# Design review: an antibody Fv against a HicB-like antitoxin protein

## The starting design and its pose

The starting design is an antibody Fv modelled against a largely helical patch of a HicB-like antitoxin domain-containing protein. Every structure here is a prediction, and every effect on binding is judged from those models rather than measured.

Target sequence: MRSIKIVVEKHPEGYTAYPLGIQGVVVGEGDTYEEALNDVRSAIQFHIETFGIGVLESEILEAFVAEASI

Starting design: VH: QITLKESGPTLVKPTQTLTLTCTFSGFSLSTTYVAVSWIRQPPGKALEWLASIDDHGLKANNPSLKSRLTVTKDTSKNQVVLTMTNMDPVDTATYYCARISQDKNSTTREDVWGQGTLVTVSS VL: DIQMTQSPSSLSTSVGDRVTITCRASQGISNYLAWYQQKPGKAPKLLIYAASTLHSGVASRFSGSGSGTDFTFTISSLQPEDVATYFCQQNYNTSPTFGQGTKLEIK

In silico complex, binder last:
């Protein structure tokens, strides 16, 4: 089974999550980290089953979060 | 019994914007693992997929039509709306909406279709 | 864009005959292929998805096989009500495409 990298963001109103390296826009939401993560997993699974595994882009080896002053 | 019905204008002039509405009966669009596709068929020609929107609001549009297409969903009205800008006579076709769902843990393809609506683009 | 090429473009055969229609994808699509039946003036009807899975309520004389680039649709014994155009559809990526269709007629 191929692993997919997921970003989970904490916002004042809750959590949002989205995958890296998948064609299309896939977003999950929740009141907690685990809820958002579970929601985006379900959304990714349905997306792959609906459009096929061809929506998986090239594997992302690493992802980094960097801070820059503007 | 699940039914889909396309509604909107049947005659559109070149350059105008087409808006079509797909209304579901006997099924709720708030159901998880459901997607709706818009597909057209020019007279005597092959089917062409236009756009899809899923149960989380994820959208996909046919890249050959670029930004001409907008698909939106209103679950409170049980409707999906397609907007297609800058209509041309080559866009004359029967327009269908269709449902994608799951059958025992497997996602189907478009398994319930509307009857279709013929849209003619002419001066 | 993944092109789907069907063969033949039309076919005329007798009731009871075995019918075979093929679809070729321009690239590998695993098993992400569906078959539809369309009668004149009607919307398409899903027969088969995932290359070989028969949709609920579809007669067992219909079958599909194949993987990768080459796919086959079979009617084991043609019935009068099977007169229609048949289309394949790939759903490998976010740009599903259909074959040009095969028109099936009875002699």
């Amino acid at each position: 089974m191929r692993s997919i990298k997921i970003v989970v963001e904490k916002h004042p109103e809750g959590y949002t999550a989205y995958p890296l390296g998948i064609q299309g826009v896939v977003v999950g939401e929740g009141d907690t980290y685990e809820e958002a993560l579970n929601d985006v997993r379900s959304a990714i699974q349905f997306h792959i089953e609906t459009f096929g595994i061809g929506v998986l882009e090239s594997e992302i080896l690493e992802a980094f979060v960097a801070e820059a002053s503007i | 019994q699940i039914t889909l019905k396309e509604s909107g204008p049947t005659l559109v002039k070149p350059t105008q914007t087409l808006t079509l509405t797909c209304t579901f009966s006997g099924f709720s669009l708030s159901t998880t693992y459901v997607a709706v596709s818009w597909i057209r068929q020019p007279p005597g020609k092959a089917l062409e997929w236009l756009a899809s929107i899923d149960d989380h609001g994820l959208k996909a549009n046919n890249p050959s039509l670029k930004s001409r297409l907008t698909v939106t969903k209103d679950t409170s009205k049980n409707q999906v709306v397609l907007t297609m800008t800058n209509m041309d006579p080559v866009d004359t076709a029967t327009y269908y909406c269709a449902r994608i769902s799951q059958d025992k843990n497997s996602t189907t393809r478009e398994d319930v279709w509307g009857q279709g609506t013929l849209v003619t683009v002419s001066s | 864009d993944i092109q789907m090429t069907q063969s033949p473009s039309s076919l005329s055969t007798s009731v009871g005959d075995r019918v075979t229609i093929t679809c070729r994808a321009s690239q590998g699509i695993s098993n992400y292929l569906a078959w539809y039946q369309q009668k004149p003036g009607k919307a398409p009807k899903l027969l088969i998805y995932a290359a070989s899975t028969l949709h609920s309520g579809v007669a067992s004389r219909f079958s599909g096989s194949g993987s990768g680039t080459d796919f086959t649709f079979t009617i084991s014994s043609l019935q009068p009500e099977d007169v229609a155009t048949y289309f394949c559809q790939q759903n490998y990526n976010t740009s599903p495409t259909f074959g040009q269709g095969t028109k099936l007629e009875i002699k």

Binder residues carry H: for the heavy chain or L: for the light chain, and target residues have no prefix. Numbering runs sequentially along each chain.

In CDR-H1, H:Tyr33 rests against Ser42 and Phe46, and H:Ala35 also meets Phe46. CDR-H2 sets H:Leu58 against Gly24 and His47, with H:Ser52 and H:Ala60 on Phe51. In CDR-H3, H:Thr107 lies against Phe46 and Glu49 and hydrogen-bonds to the latter, while H:Arg109 bonds to the Thr50 backbone. The light chain meets Ile53 through L:Tyr32 and L:Tyr92, and Phe51 through L:Thr94.

## CDR-H2 and the light-chain loops

Round 1 makes the substitution H:His56→Ile, where the histidine only grazes Val27 and Ala43. The variant ranks about level with the start, which remains the current lead. Its pose is too uncertain to say what the isoleucine touches.

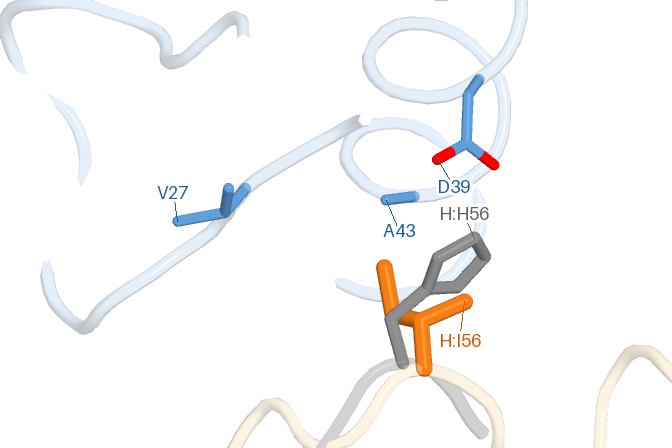
H:His56→Ile laid onto the earlier pose near Val27, Asp39 and Ala43, with the old side chain gray, the new one orange and target residues blue. Here and below, any dashes link polar atoms that lie close in one sampled model; only those that persist from model to model count as bonds in the text.

Round 2 tries H:Asp55→Thr at a residue in faint contact with Phe46. The predicted effect is negative, so the aspartate stays. The variant cannot be placed reliably, and the contacts offer no explanation.

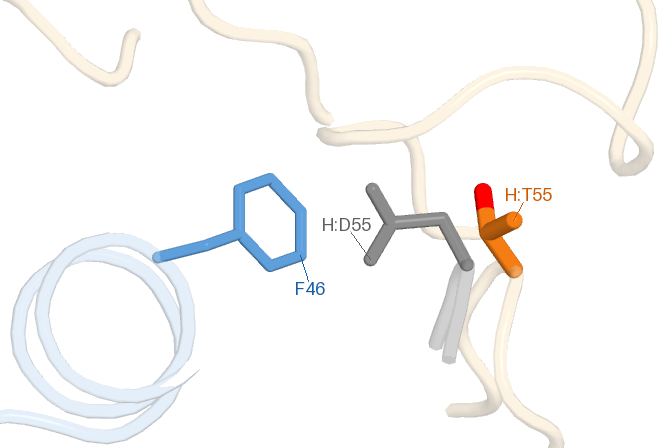
H:Asp55→Thr beside the target's Phe46.

Round 3 combines H:Leu58→Phe, L:Tyr32→Phe and L:Asn93→Asp. The leucine meets Gly24 and His47, the tyrosine meets Ile53, and the asparagine brushes Phe51 and Gly54. This design ranks far higher and becomes the current lead. H:Phe58 keeps the leucine's partners and adds Gln23, Phe51 and Val55. L:Phe32 sits against Ile48, and L:Asp93 remains peripheral, while H:Ala35 leaves Phe46 and H:Ser52 leaves Phe51. The larger ring plausibly fills the space between the target's loop and helix better, though this round cannot apportion credit.

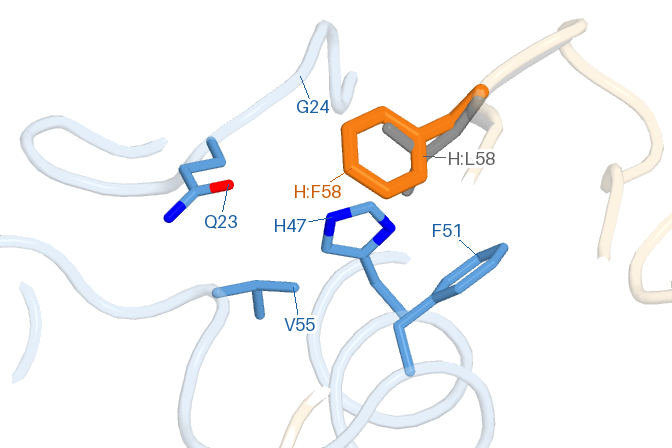
H:Leu58→Phe among Gln23, Gly24, His47, Phe51 and Val55, with the old binder laid onto the new pose.

Round 4 brings together H:Ala60→Lys, L:Phe32→Tyr and L:Thr94→Phe. In the current lead, these positions touch Phe51, Ile48 and Gly54, respectively. The combination ranks lower and is dropped. Each position keeps its partner, and L:Phe94 also reaches Val55. Added bulk, or a charge beside Phe51, may carry a cost, but the contacts do not single out a cause.

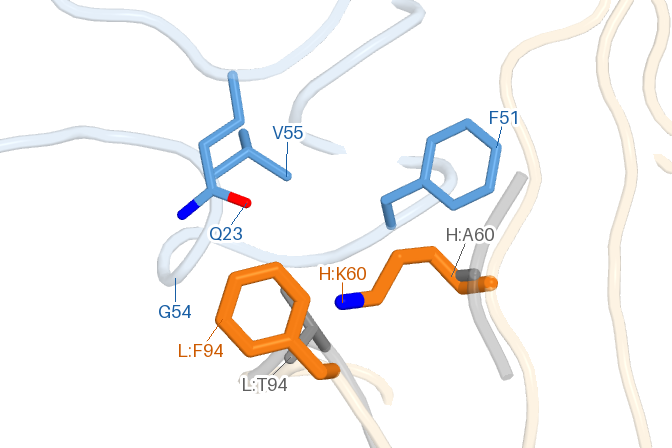
L:Thr94→Phe and H:Ala60→Lys with Gln23, Phe51, Gly54 and Val55.

Round 5, H:Phe58→Tyr, adds a hydroxyl to the ring lying among Gln23, Gly24, His47, Phe51 and Val55. The predicted effect is neutral, and phenylalanine is retained. Tyrosine gains a hydrogen bond to Gln23, loses Val55 and keeps the rest, suggesting that either ring suits the site.

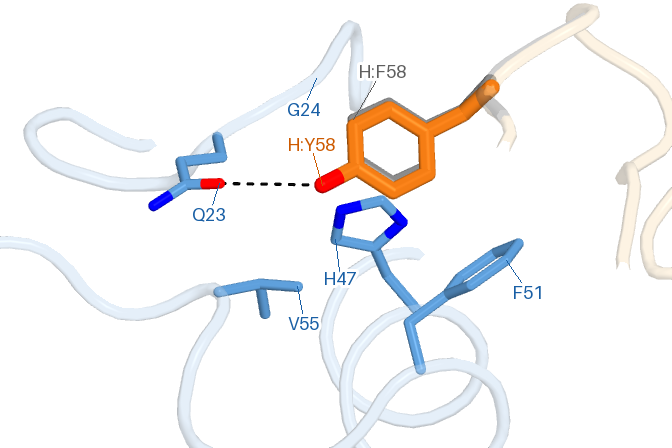
H:Phe58→Tyr surrounded by Gln23, Gly24, His47, Phe51 and Val55.

Round 6 takes the ring out of that same cluster with H:Phe58→Leu. The variant ranks far lower and is set aside. Leucine still touches Gly24, His47 and Phe51 but falls short of Gln23 and Val55. With position 58 isolated, the likely reading is that this site favors a broad aromatic surface, and that the ring supplies much of the gain in round 3.

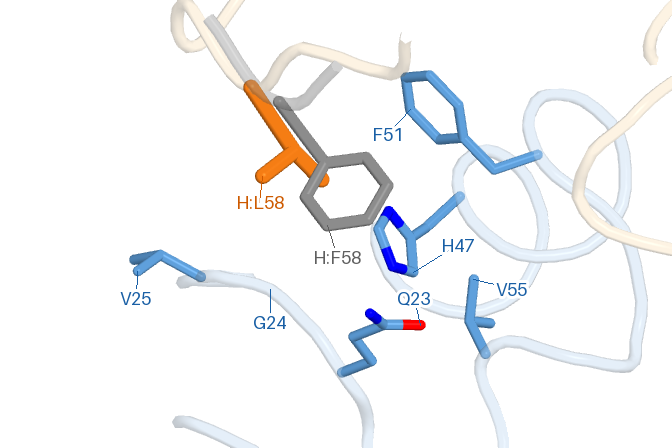
H:Phe58→Leu with Gln23, Gly24, Val25, His47, Phe51 and Val55.

Round 7 tests H:Asp55→Phe, where the aspartate still just skims Phe46. The ranking hardly moves, and the current lead stands. The new ring does settle against Phe46, so extra hydrophobic contact from this position appears to bring little net benefit.

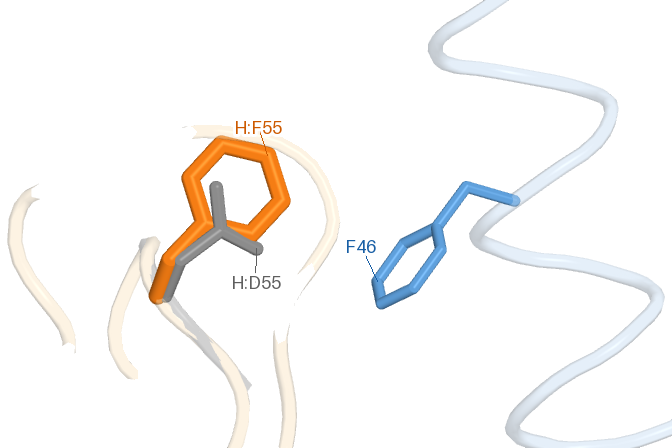
H:Asp55→Phe next to the target's Phe46.

## The helix from Gln45 to Phe51

Round 8 combines H:Asp54→Glu, H:Thr107→Ser and L:Asn91→Arg. H:Asp54 lies against Phe51, and L:Asn91 hydrogen-bonds to the Glu49 backbone. H:Thr107 contacts Phe46 and Glu49, bonding to the glutamate through both backbone and side chain. The predicted effect is strongly negative, and none of the substitutions is kept.

H:Glu54 adds a hydrogen bond to His47 and L:Arg91 retains the backbone bond, but H:Ser107 only grazes Ser42. H:Arg109 also loses its bonds to the Glu49 and Thr50 backbone. New contacts from H:Ala35 and H:Gln102 to Phe46, and from H:Ser52 to Phe51, evidently do not compensate. A loosened CDR-H3 is a likely cause, though any of the substitutions could contribute.

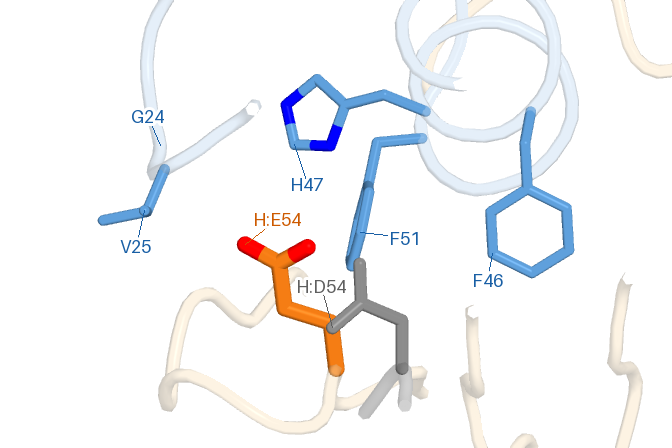
H:Asp54→Glu with Gly24, Val25, Phe46, His47 and Phe51.

Round 9 makes H:Asn105→Arg at a residue that only brushes Gln45. The variant ranks alongside the current lead and is not adopted. Arginine touches Gln45 just as lightly, so its length and charge seem to find no useful partner.

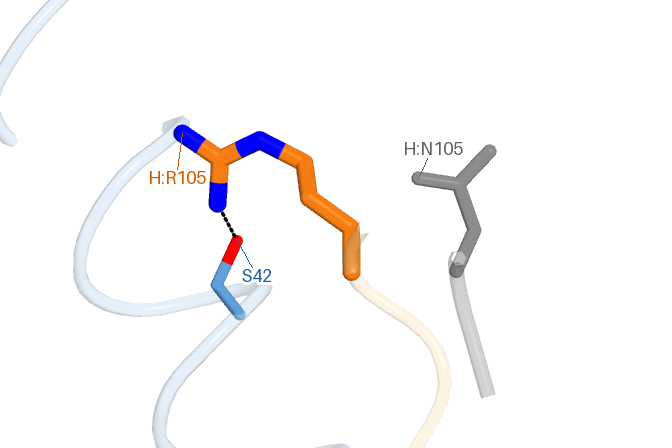
H:Asn105→Arg shown with the target's Ser42.

In round 10, H:Arg109→Tyr replaces the side chain that hydrogen-bonds to the backbone of Glu49 and Thr50. It ranks lower, so arginine stays. Tyrosine has only a glancing contact with Glu49, although H:Gln102 now meets Phe46. Arginine's flexible reach and hydrogen-bond donors probably suit backbone carbonyls near a helix end in a way that a rigid phenol cannot match.

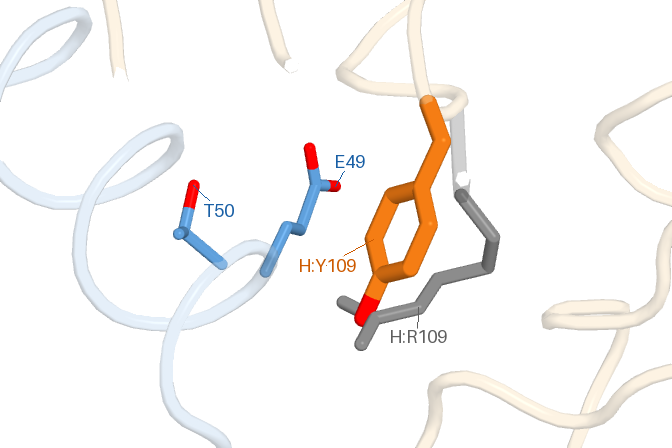
H:Arg109→Tyr beside Glu49 and Thr50.

## CDR-L3 and the interface rim

Round 11 makes L:Asp93→Gly, where the aspartate lightly touches Phe51 and Gly52. The predicted effect is positive, and the variant becomes the current lead. Glycine has the same faint contacts, and L:Thr94 loses Gly54, so the contacts do not explain the gain. Greater backbone freedom or the removal of an unpaired charge may help.

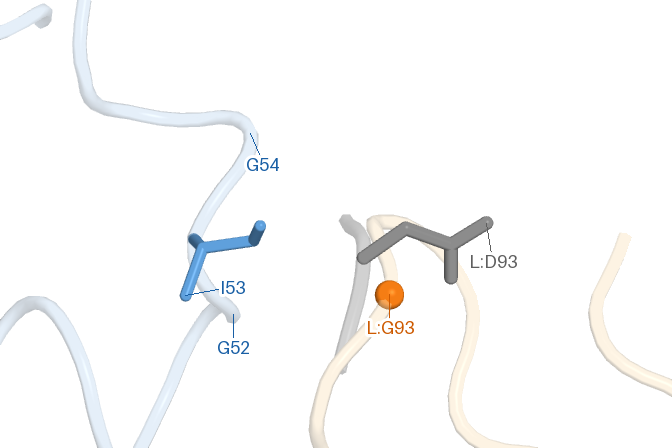
L:Asp93→Gly near Gly52, Ile53 and Gly54.

Round 12 joins H:His56→Tyr, H:Asn105→Asp and L:Gly93→Asn. The old residues make only marginal contact: histidine with Val25, asparagine with Gln45, and glycine with Phe51 and Gly52. Together the substitutions rank lower and are discarded. H:Tyr56 lies against Val25 and Val27, H:Asp105 has no consistent partner, and L:Asn93 remains marginal. H:Gln102 gains a bond to the Ser42 backbone, but H:Thr107 loses Phe46 and its hydrogen bonds to Glu49. The cost could come from that disturbance of CDR-H3, from giving up the glycine, or from both.

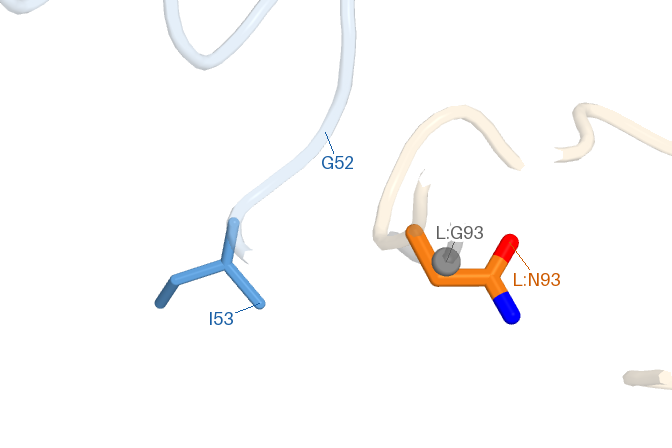
L:Gly93→Asn beside Gly52 and Ile53.

## CDR-H1 and the helix from Asp39 to Phe46

Round 13 tries H:Tyr33→His. The tyrosine hydrogen-bonds to the side chain and backbone of Asp39 and lies along Ser42, Ala43 and Phe46. The ranking is essentially unchanged, and the current lead holds. Histidine keeps the packing without the Asp39 bonds, while H:Gln102 gains bonds to Ser42. Either the tyrosine's bonds contribute little, or the new ones offset their loss.

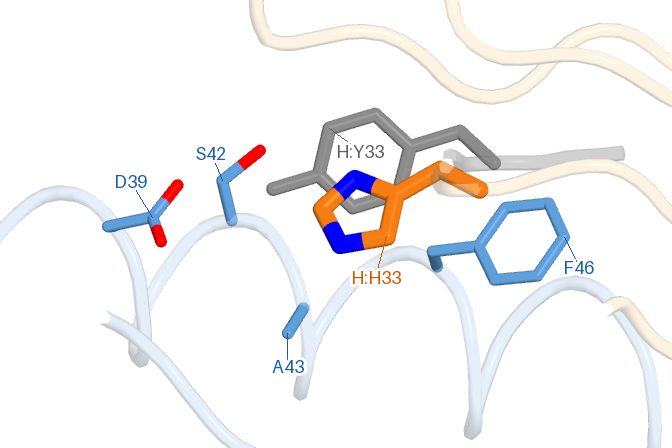
H:Tyr33→His with Asp39, Ser42, Ala43 and Phe46.

Round 14 replaces the same Asp39-bonded tyrosine through H:Tyr33→Lys. This variant ranks higher and takes over as the current lead. Lysine forms a salt bridge with Asp39 and a hydrogen bond to Ser42, while still lying along Ser42, Ala43 and Phe46. Elsewhere, H:His56 settles against Val25, H:Ile100 meets Phe46, and H:Gln102 bonds to the Ser42 backbone. Since tyrosine and histidine cover the same stretch of helix, the charge pairing is the likeliest advantage.

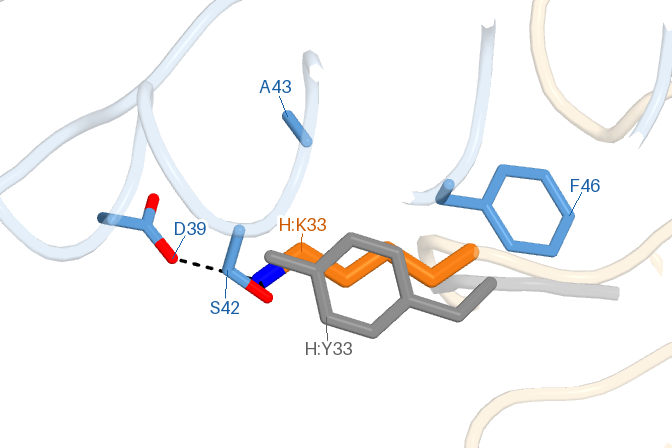
H:Tyr33→Lys with Asp39, Ser42, Ala43 and Phe46.

## The surface around Phe46, Phe51 and Ile53

Round 15 combines H:Asp54→Tyr, L:Tyr92→Gln and L:Gly93→Arg. The aspartate contacts Phe51, the tyrosine rests on Ile53 and shares a backbone-to-backbone hydrogen bond with it, and the glycine skims Phe51 and Gly52. The predicted effect is large and negative, leaving the current lead in place. No dependable pose emerges for the variant. Lost aromatic cover on Ile53 and crowding near Phe51 are possible causes, but neither can be confirmed.

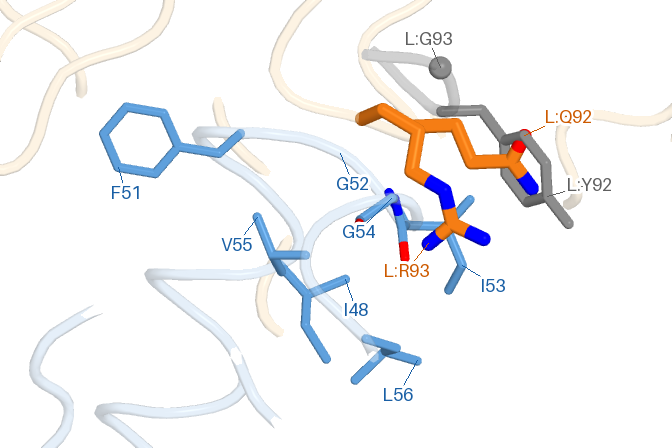
L:Tyr92→Gln and L:Gly93→Arg laid onto the earlier pose, near Ile48 and the stretch from Phe51 to Leu56.

Round 16 makes H:Asp55→Phe, H:Lys59→Gly and H:Thr107→Val. The aspartate grazes Phe46 and the lysine grazes Phe51, while the threonine holds Phe46 and Glu49. The design ranks lower and is not carried forward. H:Phe55 meets Phe46, and H:Gly59 stays marginal. H:Val107 preserves the packing and the backbone bond but has no hydroxyl for the side-chain bond to Glu49. H:Lys33 also loses its bond to Ser42, and H:Phe58 loses Val55. Because H:Asp55→Phe alone is neutral in round 7, on an earlier lead, suspicion falls on the missing hydroxyl or on added flexibility at position 59.

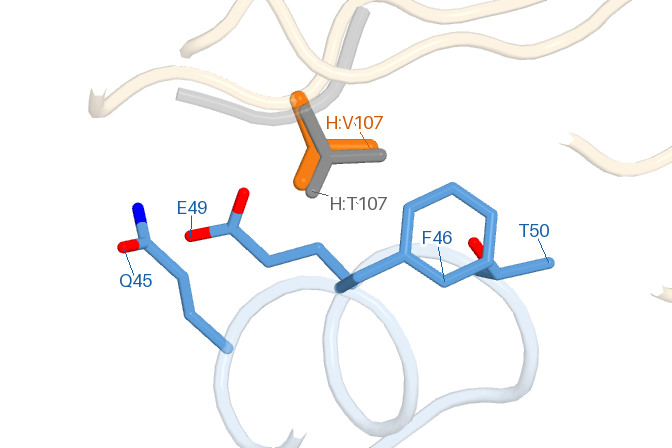
H:Thr107→Val among Gln45, Phe46, Glu49 and Thr50.

Round 17 applies H:Phe58→Tyr to the current lead, whose ring still touches Gln23, Gly24, His47, Phe51 and Val55. The two rank about equally, and phenylalanine stays. Tyrosine keeps all those partners and adds a hydrogen bond to Gln23. That bond may merely replace bonds to water, leaving the ring as the useful feature.

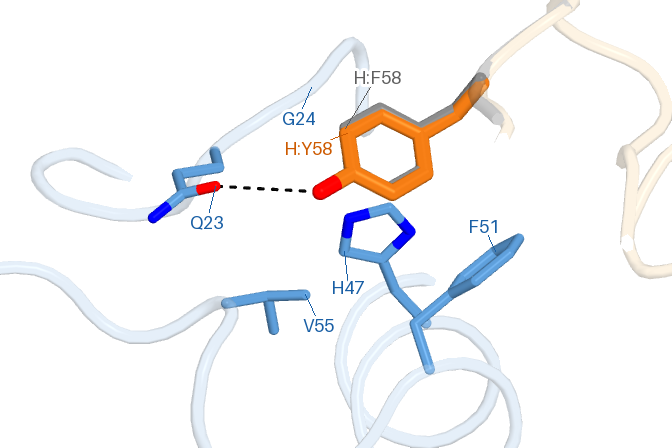
H:Phe58→Tyr beside Gln23, Gly24, His47, Phe51 and Val55.

## The whole interface

The best design overall is the one from round 14. It ranks far higher than the start, and its interface is predicted with confidence. Relative to the start, it carries H:Tyr33→Lys, H:Leu58→Phe, L:Tyr32→Phe and L:Asn93→Gly.

Final design: VH: QITLKESGPTLVKPTQTLTLTCTFSGFSLSTTKVAVSWIRQPPGKALEWLASIDDHGFKANNPSLKSRLTVTKDTSKNQVVLTMTNMDPVDTATYYCARISQDKNSTTREDVWGQGTLVTVSS VL: DIQMTQSPSSLSTSVGDRVTITCRASQGISNFLAWYQQKPGKAPKLLIYAASTLHSGVASRFSGSGSGTDFTFTISSLQPEDVATYFCQQNYGTSPTFGQGTKLEIK

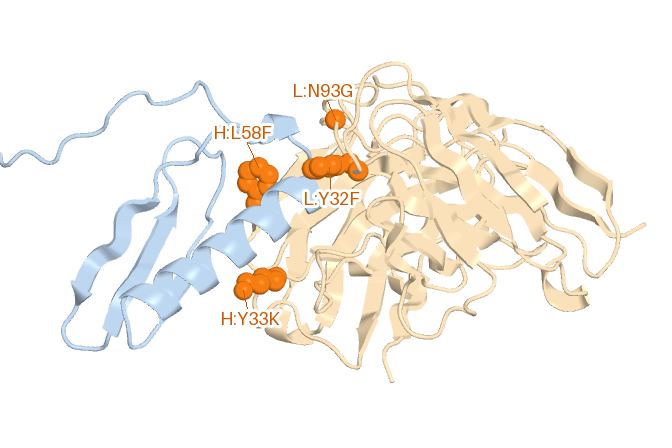
The final complex, with the target pale blue, the binder pale orange and the side chains that differ from the start as orange spheres.

The predictions most clearly favor an aromatic ring at H:58, spanning the target's Gln23–Gly24 loop, His47 and Phe51. Phenylalanine and tyrosine serve about equally, while leucine ranks far lower. At H:33 they favor lysine, which can lie along the helix and pair with Asp39. They also prefer glycine to aspartate at L:93, for reasons the contacts leave open.

Around Glu49 and Thr50, the models favor keeping the hydrogen bonds from H:Arg109, H:Thr107 and L:Asn91, although only the arginine is tested alone. H:Ile100 and H:Gln102 help cover Phe46, H:Asp54 and H:Ala60 flank Phe51, and the aromatic L:Phe32 and L:Tyr92 cover Ile48 and Ile53. Their individual contributions remain untested.

The predictions argue against disturbing CDR-H3's hold on Glu49 and, more tentatively, against adding several bulky side chains around Phe51 to Gly54. They show no clear reward for an extra ring at H:55, a positive charge at H:105 or a hydroxyl at H:58.